# Refining a minibinder against SdhE

The target is SdhE from Methylomicrobium, a small assembly factor that helps attach the FAD cofactor to succinate dehydrogenase.

Target sequence: MASQVLKNLKIYEVYIQYWDPDANDTFLLVGLRGWLHDHADELNVAQAKRLRATDEQVLQLVAQNYEETEDTVDLRLIAEIIKLRR

Starting binder, 65 residues: SDEQEEEIFKLLRKYFKVMKKKIPGDSKEEKKEKLEFQYNALSRLFPDYPEIQKLIAKLAEEALQ

Predicted starting complex, target first:
Amino acid sequence: MASQVLKNLKIYEVYIQYWDPDANDTFLLVGLRGWLHDHADELNVAQAKRLRATDEQVLQLVAQNYEETEDTVDLRLIAEIIKLRR
Amino acid sequence: SDEQEEEIFKLLRKYFKVMKKKIPGDSKEEKKEKLEFQYNALSRLFPDYPEIQKLIAKLAEEALQ
């Protein structure tokens, strides 16, 4: 059975891969990323690499998307958190 | 980094405003549960930033009212 940390990593990957500013549930993404931060020690090396790759994708989305809207605030907040941890 | 903290403060205020508006739930109790989950998870994203954690706690309290 897949662990909870792997399940939540996959959810994060899907949200970012198919990120849509018109989807109203993206605001829950901050909580998901926070959960992954709290459980990061449960990831193996390959999974940790996947988390970092997805974080880089977030940074690229924010850099490419210069429109600041109500629907992008969660993504921008996650981007600032990622920058703090680098 | 003072500039980065200021941007984070701005984004946090916006985030809780959006979250209060958009959080799904059929009852006040259900919305409260989801908000508390987000607040707790959000605080963990800033482990070394006590001023940010204080702002998050303040904003979450205001949003629950």

The site is mostly helical. One stretch of the target runs from Phe27 to Asp38, and another from Glu68 to Arg85. Together they offer nonpolar side chains, including Val30, Leu77, Ile81 and Leu84, among charged neighbors.

All structures and binding outcomes here come from computation, and none has been checked by experiment. Each candidate is made from, and compared with, the best design so far, called the parent.

## 1. L45M and F46L

The binder's Leu45, on its second helix, rests against the target's Arg33, Gly34, His37 and Ile81. Phe46, in the following loop, touches target Ile81 and Leu84.

The candidate is a far better predicted binder and becomes the parent. Met45 keeps the old contacts and also reaches target Ile78, while Leu46 retains only Ile81. Flexible methionine may fit more deeply between the target's helices, though either edit could supply the gain.

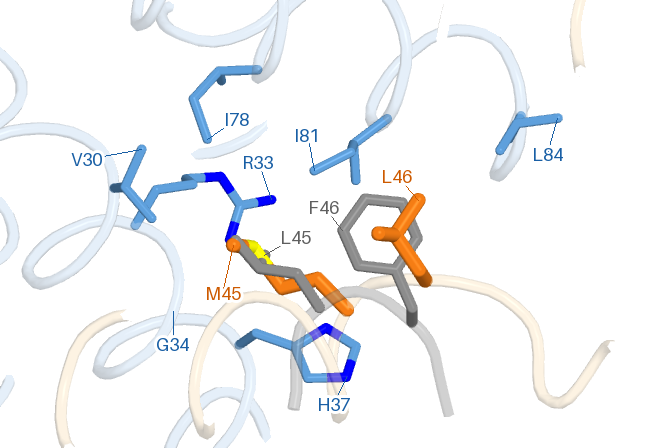
L45M and F46L near target His37, Ile78, Ile81 and Leu84, with old side chains in gray, new ones in orange and target residues in blue. Here and below, any dashes link polar atoms that lie close in one sampled model; the description keeps to bonds found in a majority of the models.

## 2. Q38N and M45T

The binder's Gln38 hydrogen-bonds to the target backbone at Phe27 and Gly31, while Met45 spans from target Arg33 to Ile78 and Ile81.

This pair gives a far poorer predicted binder and is dropped. Asn38 keeps the Gly31 bond. Thr45 bonds to the backbone of target Gly34 but loses Arg33 and Ile78. Reduced nonpolar contact is a plausible cost, although the edits are not separated here.

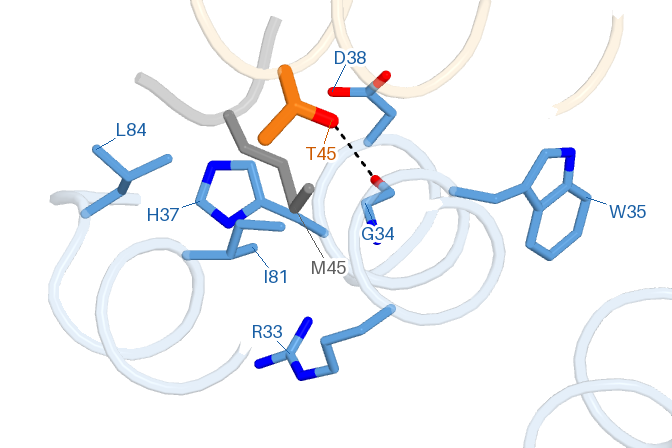
M45T beside target Arg33, Gly34, His37 and Ile81.

## 3. L11E and L42V

On the binder's first helix, Leu11 lies against target Arg76, Leu77 and Glu80. Its Leu42 meets target Val30 and Leu77.

Predicted binding is about the same, so the parent stays. Glu11 forms a salt bridge with Arg76 but sits near the target's negative Glu68, and Val42 only grazes the surface. Gains and losses may cancel.

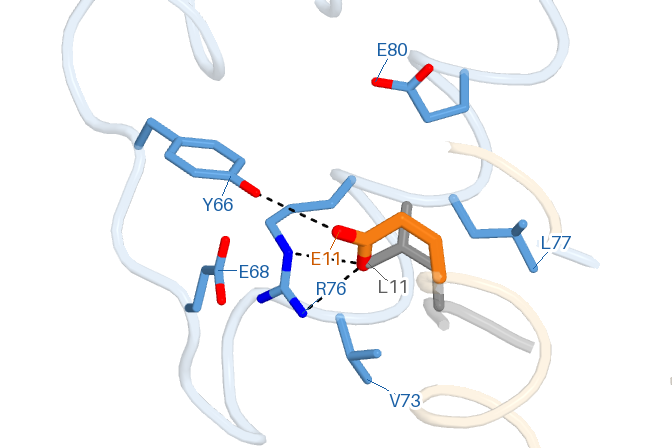
L11E among target Glu68, Arg76, Leu77 and Glu80.

## 4. L11F and K22I

The binder's Leu11 touches target Arg76, Leu77 and Glu80, and its Lys22 forms salt bridges with target Glu70 and Asp71.

The result is a far poorer predicted binder, which is set aside. Phe11 adds contact with target Glu68, while Ile22 trades the salt bridges for target Phe27. These contacts do not clearly explain so large a drop.

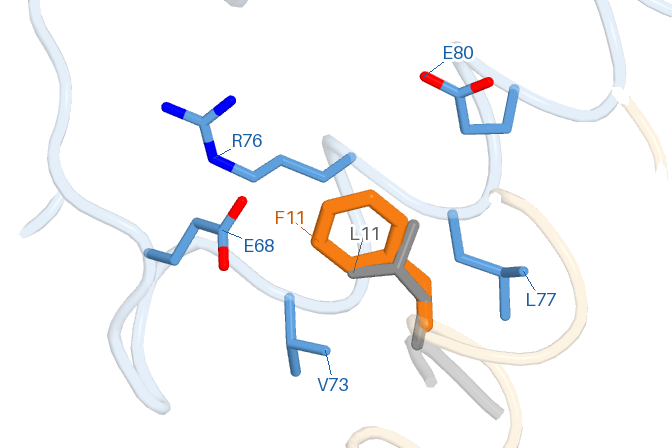
L11F with target Glu68, Arg76, Leu77 and Glu80.

## 5. E7D and K21L

The binder's Glu7 touches target Glu80 and lies near Glu68, despite sharing their charge. Its Lys21 pairs with target Glu70.

This candidate is a poorer predicted binder, and the parent remains. Asp7 no longer rests on Glu80 yet stays near its charge, and Leu21 finds no lasting partner. Either the lost packing or the lost salt bridge could be responsible.

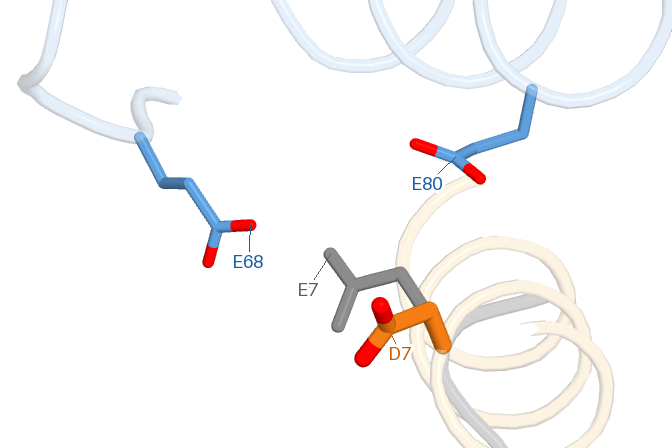
E7D near target Glu68 and Glu80.

## 6. K22F and L42I

In the parent, Lys22 pairs with target Glu70 and Asp71, and Leu42 contacts target Val30 and Leu77.

Predicted binding is essentially unchanged, and neither edit is kept. Phe22 leans on Glu70, while Ile42 preserves leucine's contacts. The salt bridges from position 22 therefore seem dispensable.

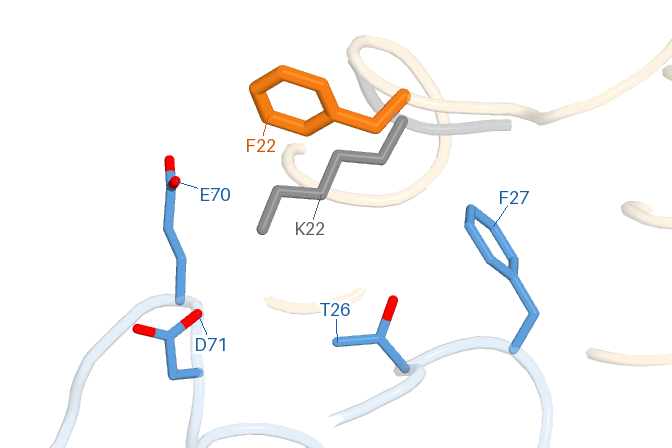
K22F beside target Phe27, Glu70 and Asp71.

## 7. L46E

The binder's Leu46 makes a nonpolar contact with target Ile81.

Glutamate here makes a far poorer predicted binder and is discarded. It gains a salt bridge with target Arg85 but leaves Ile81. A charge pair probably cannot repay the loss of hydrophobic contact at this spot.

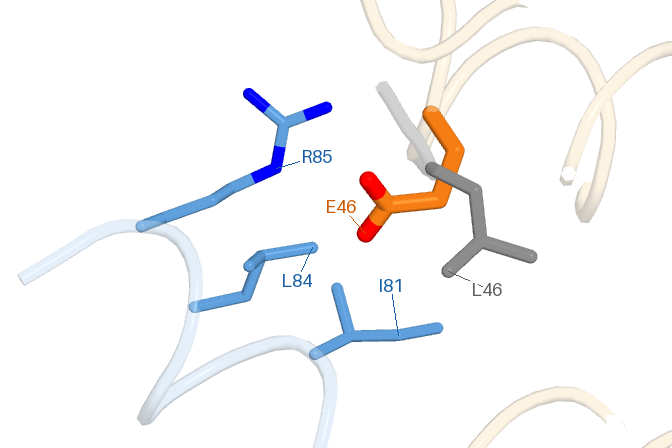
L46E with target Ile81, Leu84 and Arg85.

## 8. A41W

The binder's small Ala41 sits against target Val30.

The candidate is a far poorer predicted binder, so alanine stays. Trp41 touches more of the target, adding Gly31, Arg33 and Gly34. Glycines let a neighboring helix approach closely, and a bulky ring likely disturbs that fit despite the added contacts.

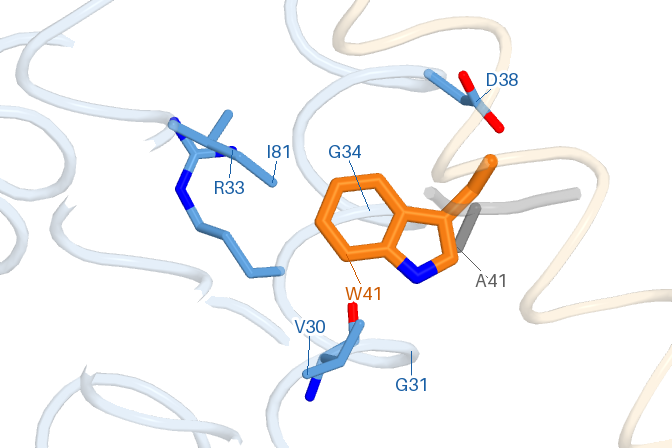
A41W against target Val30, Gly31, Arg33 and Gly34.

## 9. L42F

Leu42 of the binder lies against target Val30 and Leu77.

Phenylalanine yields a far poorer predicted binder and is not kept. The ring also reaches target Ile81, but the binder's Gln38 loses its hold on target Phe27. The larger side chain may push the second helix out of place.

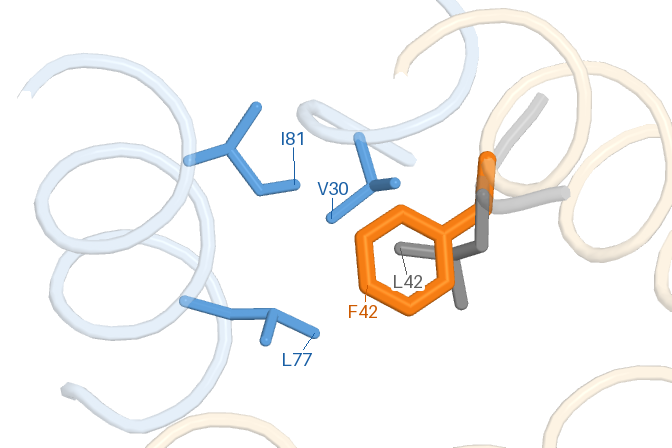
L42F among target Val30, Leu77 and Ile81.

## 10. L11W

This edit replaces only the binder's Leu11, the neighbor of target Arg76, Leu77 and Glu80.

The candidate is a comparable predicted binder, leaving the parent in place. Trp11 picks up target Glu68 and Val73 and gives up Glu80. This position apparently has room for a large ring but draws no net benefit from it.

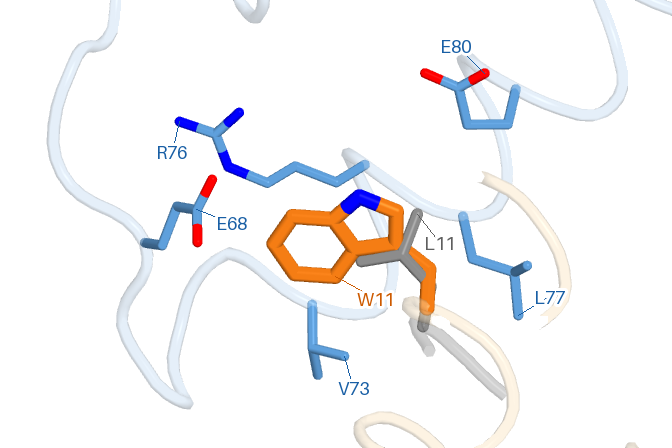
L11W beside target Glu68, Val73, Arg76 and Leu77.

## 11. Q38N

The binder's Gln38 touches target Phe27 and hydrogen-bonds to the backbone there and at Gly31.

On its own, this edit gives a better predicted binder, the new parent. Asn38 keeps the Gly31 bond and settles against target Val30, so a shorter amide may suit this close approach. The result also points to M45T as the likely liability in candidate 2.

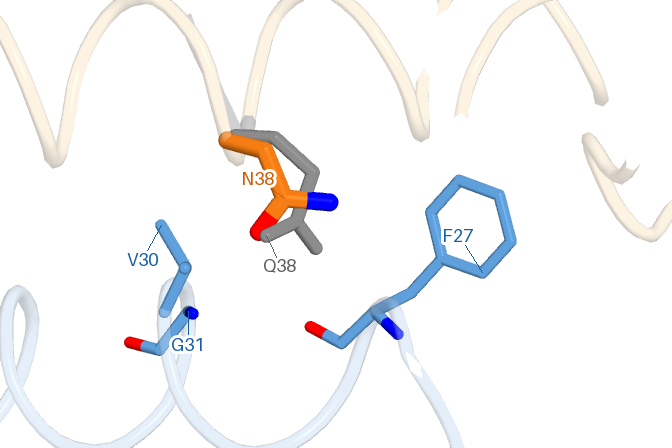
Q38N with target Phe27, Val30 and Gly31.

## 12. L11Y and Y15F

The binder's Leu11 meets target Arg76, Leu77 and Glu80. Its Tyr15 nestles among target Thr26, Val30, Val73, Asp74 and Leu77, bonding to the Thr26 backbone.

Predicted binding hardly moves, and the parent is retained. Tyr11 adds a hydrogen bond to target Glu68, while Phe15 loses the Thr26 bond but keeps its neighbors. The ring at position 15 may matter more than the hydroxyl, unless the edits offset each other.

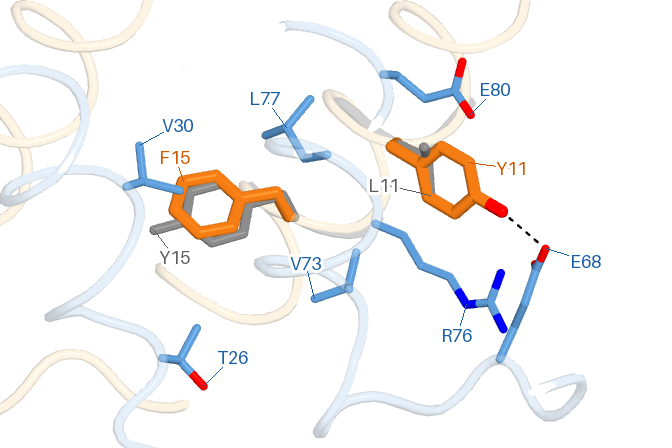
L11Y and Y15F near target Thr26, Val30, Glu68 and Leu77.

## 13. L11Y and A41G

The parent's Leu11 lies along target Arg76, Leu77 and Glu80, while Ala41 now only brushes target Val30, Gly31 and Gly34.

Together the edits make a poorer predicted binder and are dropped. Tyr11 again bonds to target Glu68, and Gly41 stays in faint contact. The binder's Tyr15 loses target Thr26, but new contacts form at target Leu28, leaving the cause unclear.

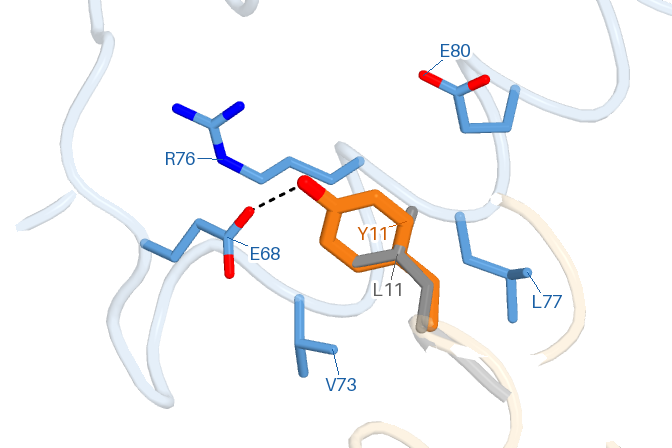
L11Y among target Glu68, Arg76, Leu77 and Glu80.

## 14. L42N and I52T

The binder's Leu42 covers target Val30 and Leu77. Ile52, on its third helix, just reaches target Leu84.

This is a far poorer predicted binder, and the parent stands. No reliable bound arrangement emerges, so new contacts cannot be described. A polar residue facing the nonpolar patch may be costly, and Thr52 might also weaken the binder's fold.

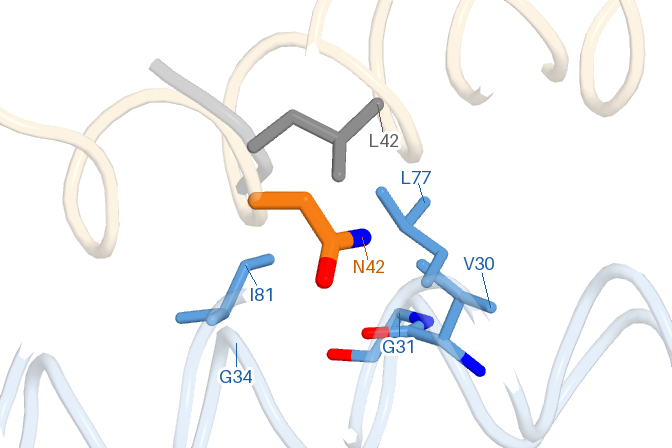
L42N with target Val30, Leu77 and Ile81.

## 15. K22A and R44N

The binder's Lys22 pairs with target Glu70 and Asp71. Its Arg44 forms a salt bridge with target Asp38 and a backbone hydrogen bond to target His37.

The candidate is about level in predicted binding and is not adopted. Ala22 skims target Phe27, while Asn44 keeps the His37 bond and hydrogen-bonds to Asp38. A neutral polar partner may be enough for that acid.

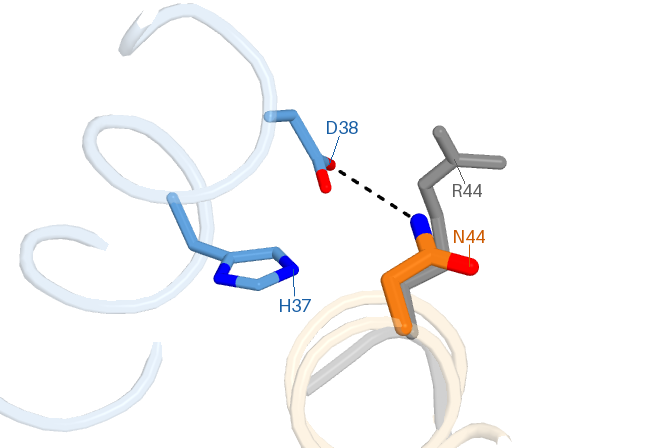
R44N beside target His37 and Asp38.

## 16. V18Y and M45W

The binder's Val18 touches target Thr26, Glu70 and Val73. Met45 sits among target Arg33, Gly34, His37, Ile78 and Ile81, its backbone bonding to Arg85.

A far poorer predicted binder results, and both edits are discarded. Trp45 reaches target Ile82 but loses the Arg85 bond. Tyr18 loses Thr26, and the binder's Tyr15 parts from Thr26 and Val73. Either large ring could be disturbing the fit.

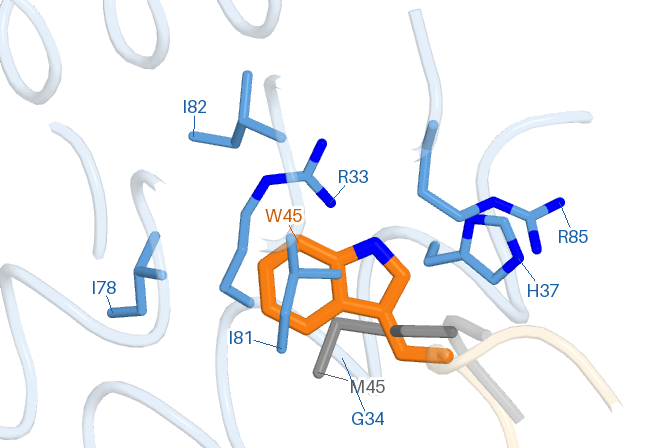
M45W among target His37, Ile78, Ile81, Ile82 and Arg85.

## 17. L12A and A41G

The binder's Leu12 contacts target Leu77, and its Ala41 lightly meets target Val30, Gly31 and Gly34.

The candidate is a better predicted binder and takes over as parent. Both new residues make only faint contact, but the binder's Lys34 and Phe37 now reach target Leu28, and Phe37 also meets Leu32. Less bulk may let the helices settle closer. Neither edit earns the credit alone, especially as A41G also appears in candidate 13.

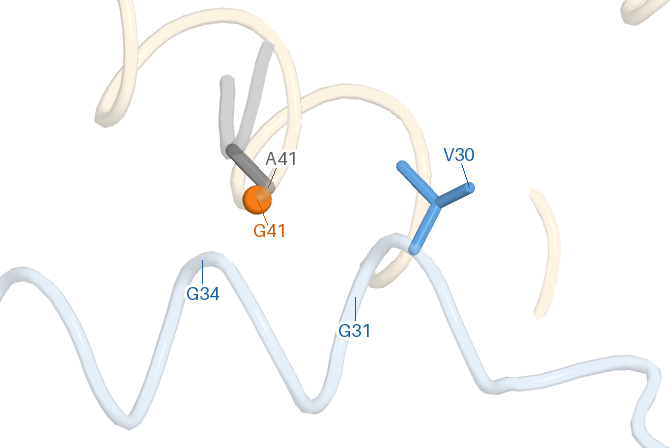
A41G opposite target Val30, Gly31 and Gly34.

## 18. L11Y and K34Q

In this parent, Leu11 still touches target Arg76, Leu77 and Glu80, and Lys34 rests on target Leu28.

The pair produces a poorer predicted binder and is not kept. Tyr11 bonds to target Glu68, but Gln34 scarcely reaches Leu28, and the binder's Asn38 loses it too. Looser packing around Leu28 may be the cost.

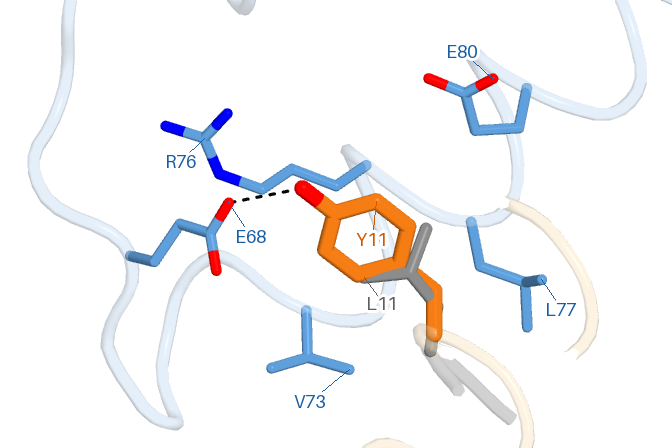
L11Y near target Glu68, Arg76, Leu77 and Glu80.

## 19. I23L and K34Q

Ile23, in a binder loop, grazes target Phe27, while the binder's Lys34 lies against target Leu28.

This candidate is a poorer predicted binder, so the parent stays. Leu23 has no stable target contact, and Gln34 again largely withdraws from Leu28. This suggests that lysine's long nonpolar stem is useful, though K34Q is never tested alone.

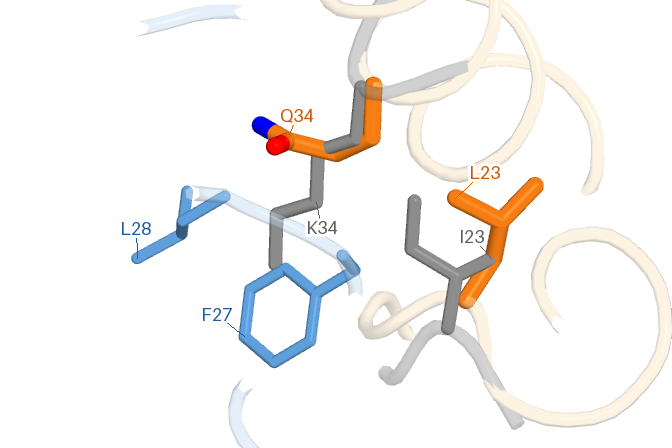
I23L and K34Q with target Phe27 and Leu28.

## The resulting design

Candidate 17 is the best overall and a far better predicted binder than the start, with a confidently modelled interface. It carries L12A, Q38N, A41G, L45M and F46L.

Final sequence: SDEQEEEIFKLARKYFKVMKKKIPGDSKEEKKEKLEFNYNGLSRMLPDYPEIQKLIAKLAEEALQ

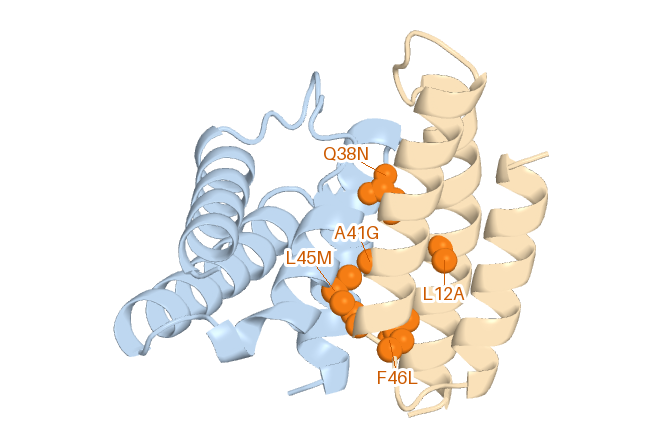
The whole final complex, with the target in pale blue, the binder in pale orange and side chains that differ from the start as orange spheres.

## What this target wants from a binder

The predictions favor a nonpolar center of moderately sized side chains. The binder's Leu42, Met45 and Leu46, with the ring of Tyr15, cover target Val30, Leu77 and Ile81. Near target Gly31 and Gly34, they favor a close approach, with a tiny residue at binder position 41 and a short amide at 38 bonding to the target backbone. Gly41 is favored in combination with Ala12, where the binder's Lys34 and Phe37 meet target Leu28.

Binder position 11 accepts varied side chains in some candidates, though none improves on leucine. Charges at 22 and 44 appear replaceable, whereas Glu7 and Lys21 are safer retained. The predictions argue against large rings at 41 and 42 and against an acid at 46. With less certainty, because the edits come in pairs, they also disfavor a polar residue at 42, glutamine at 34, and threonine or tryptophan at 45.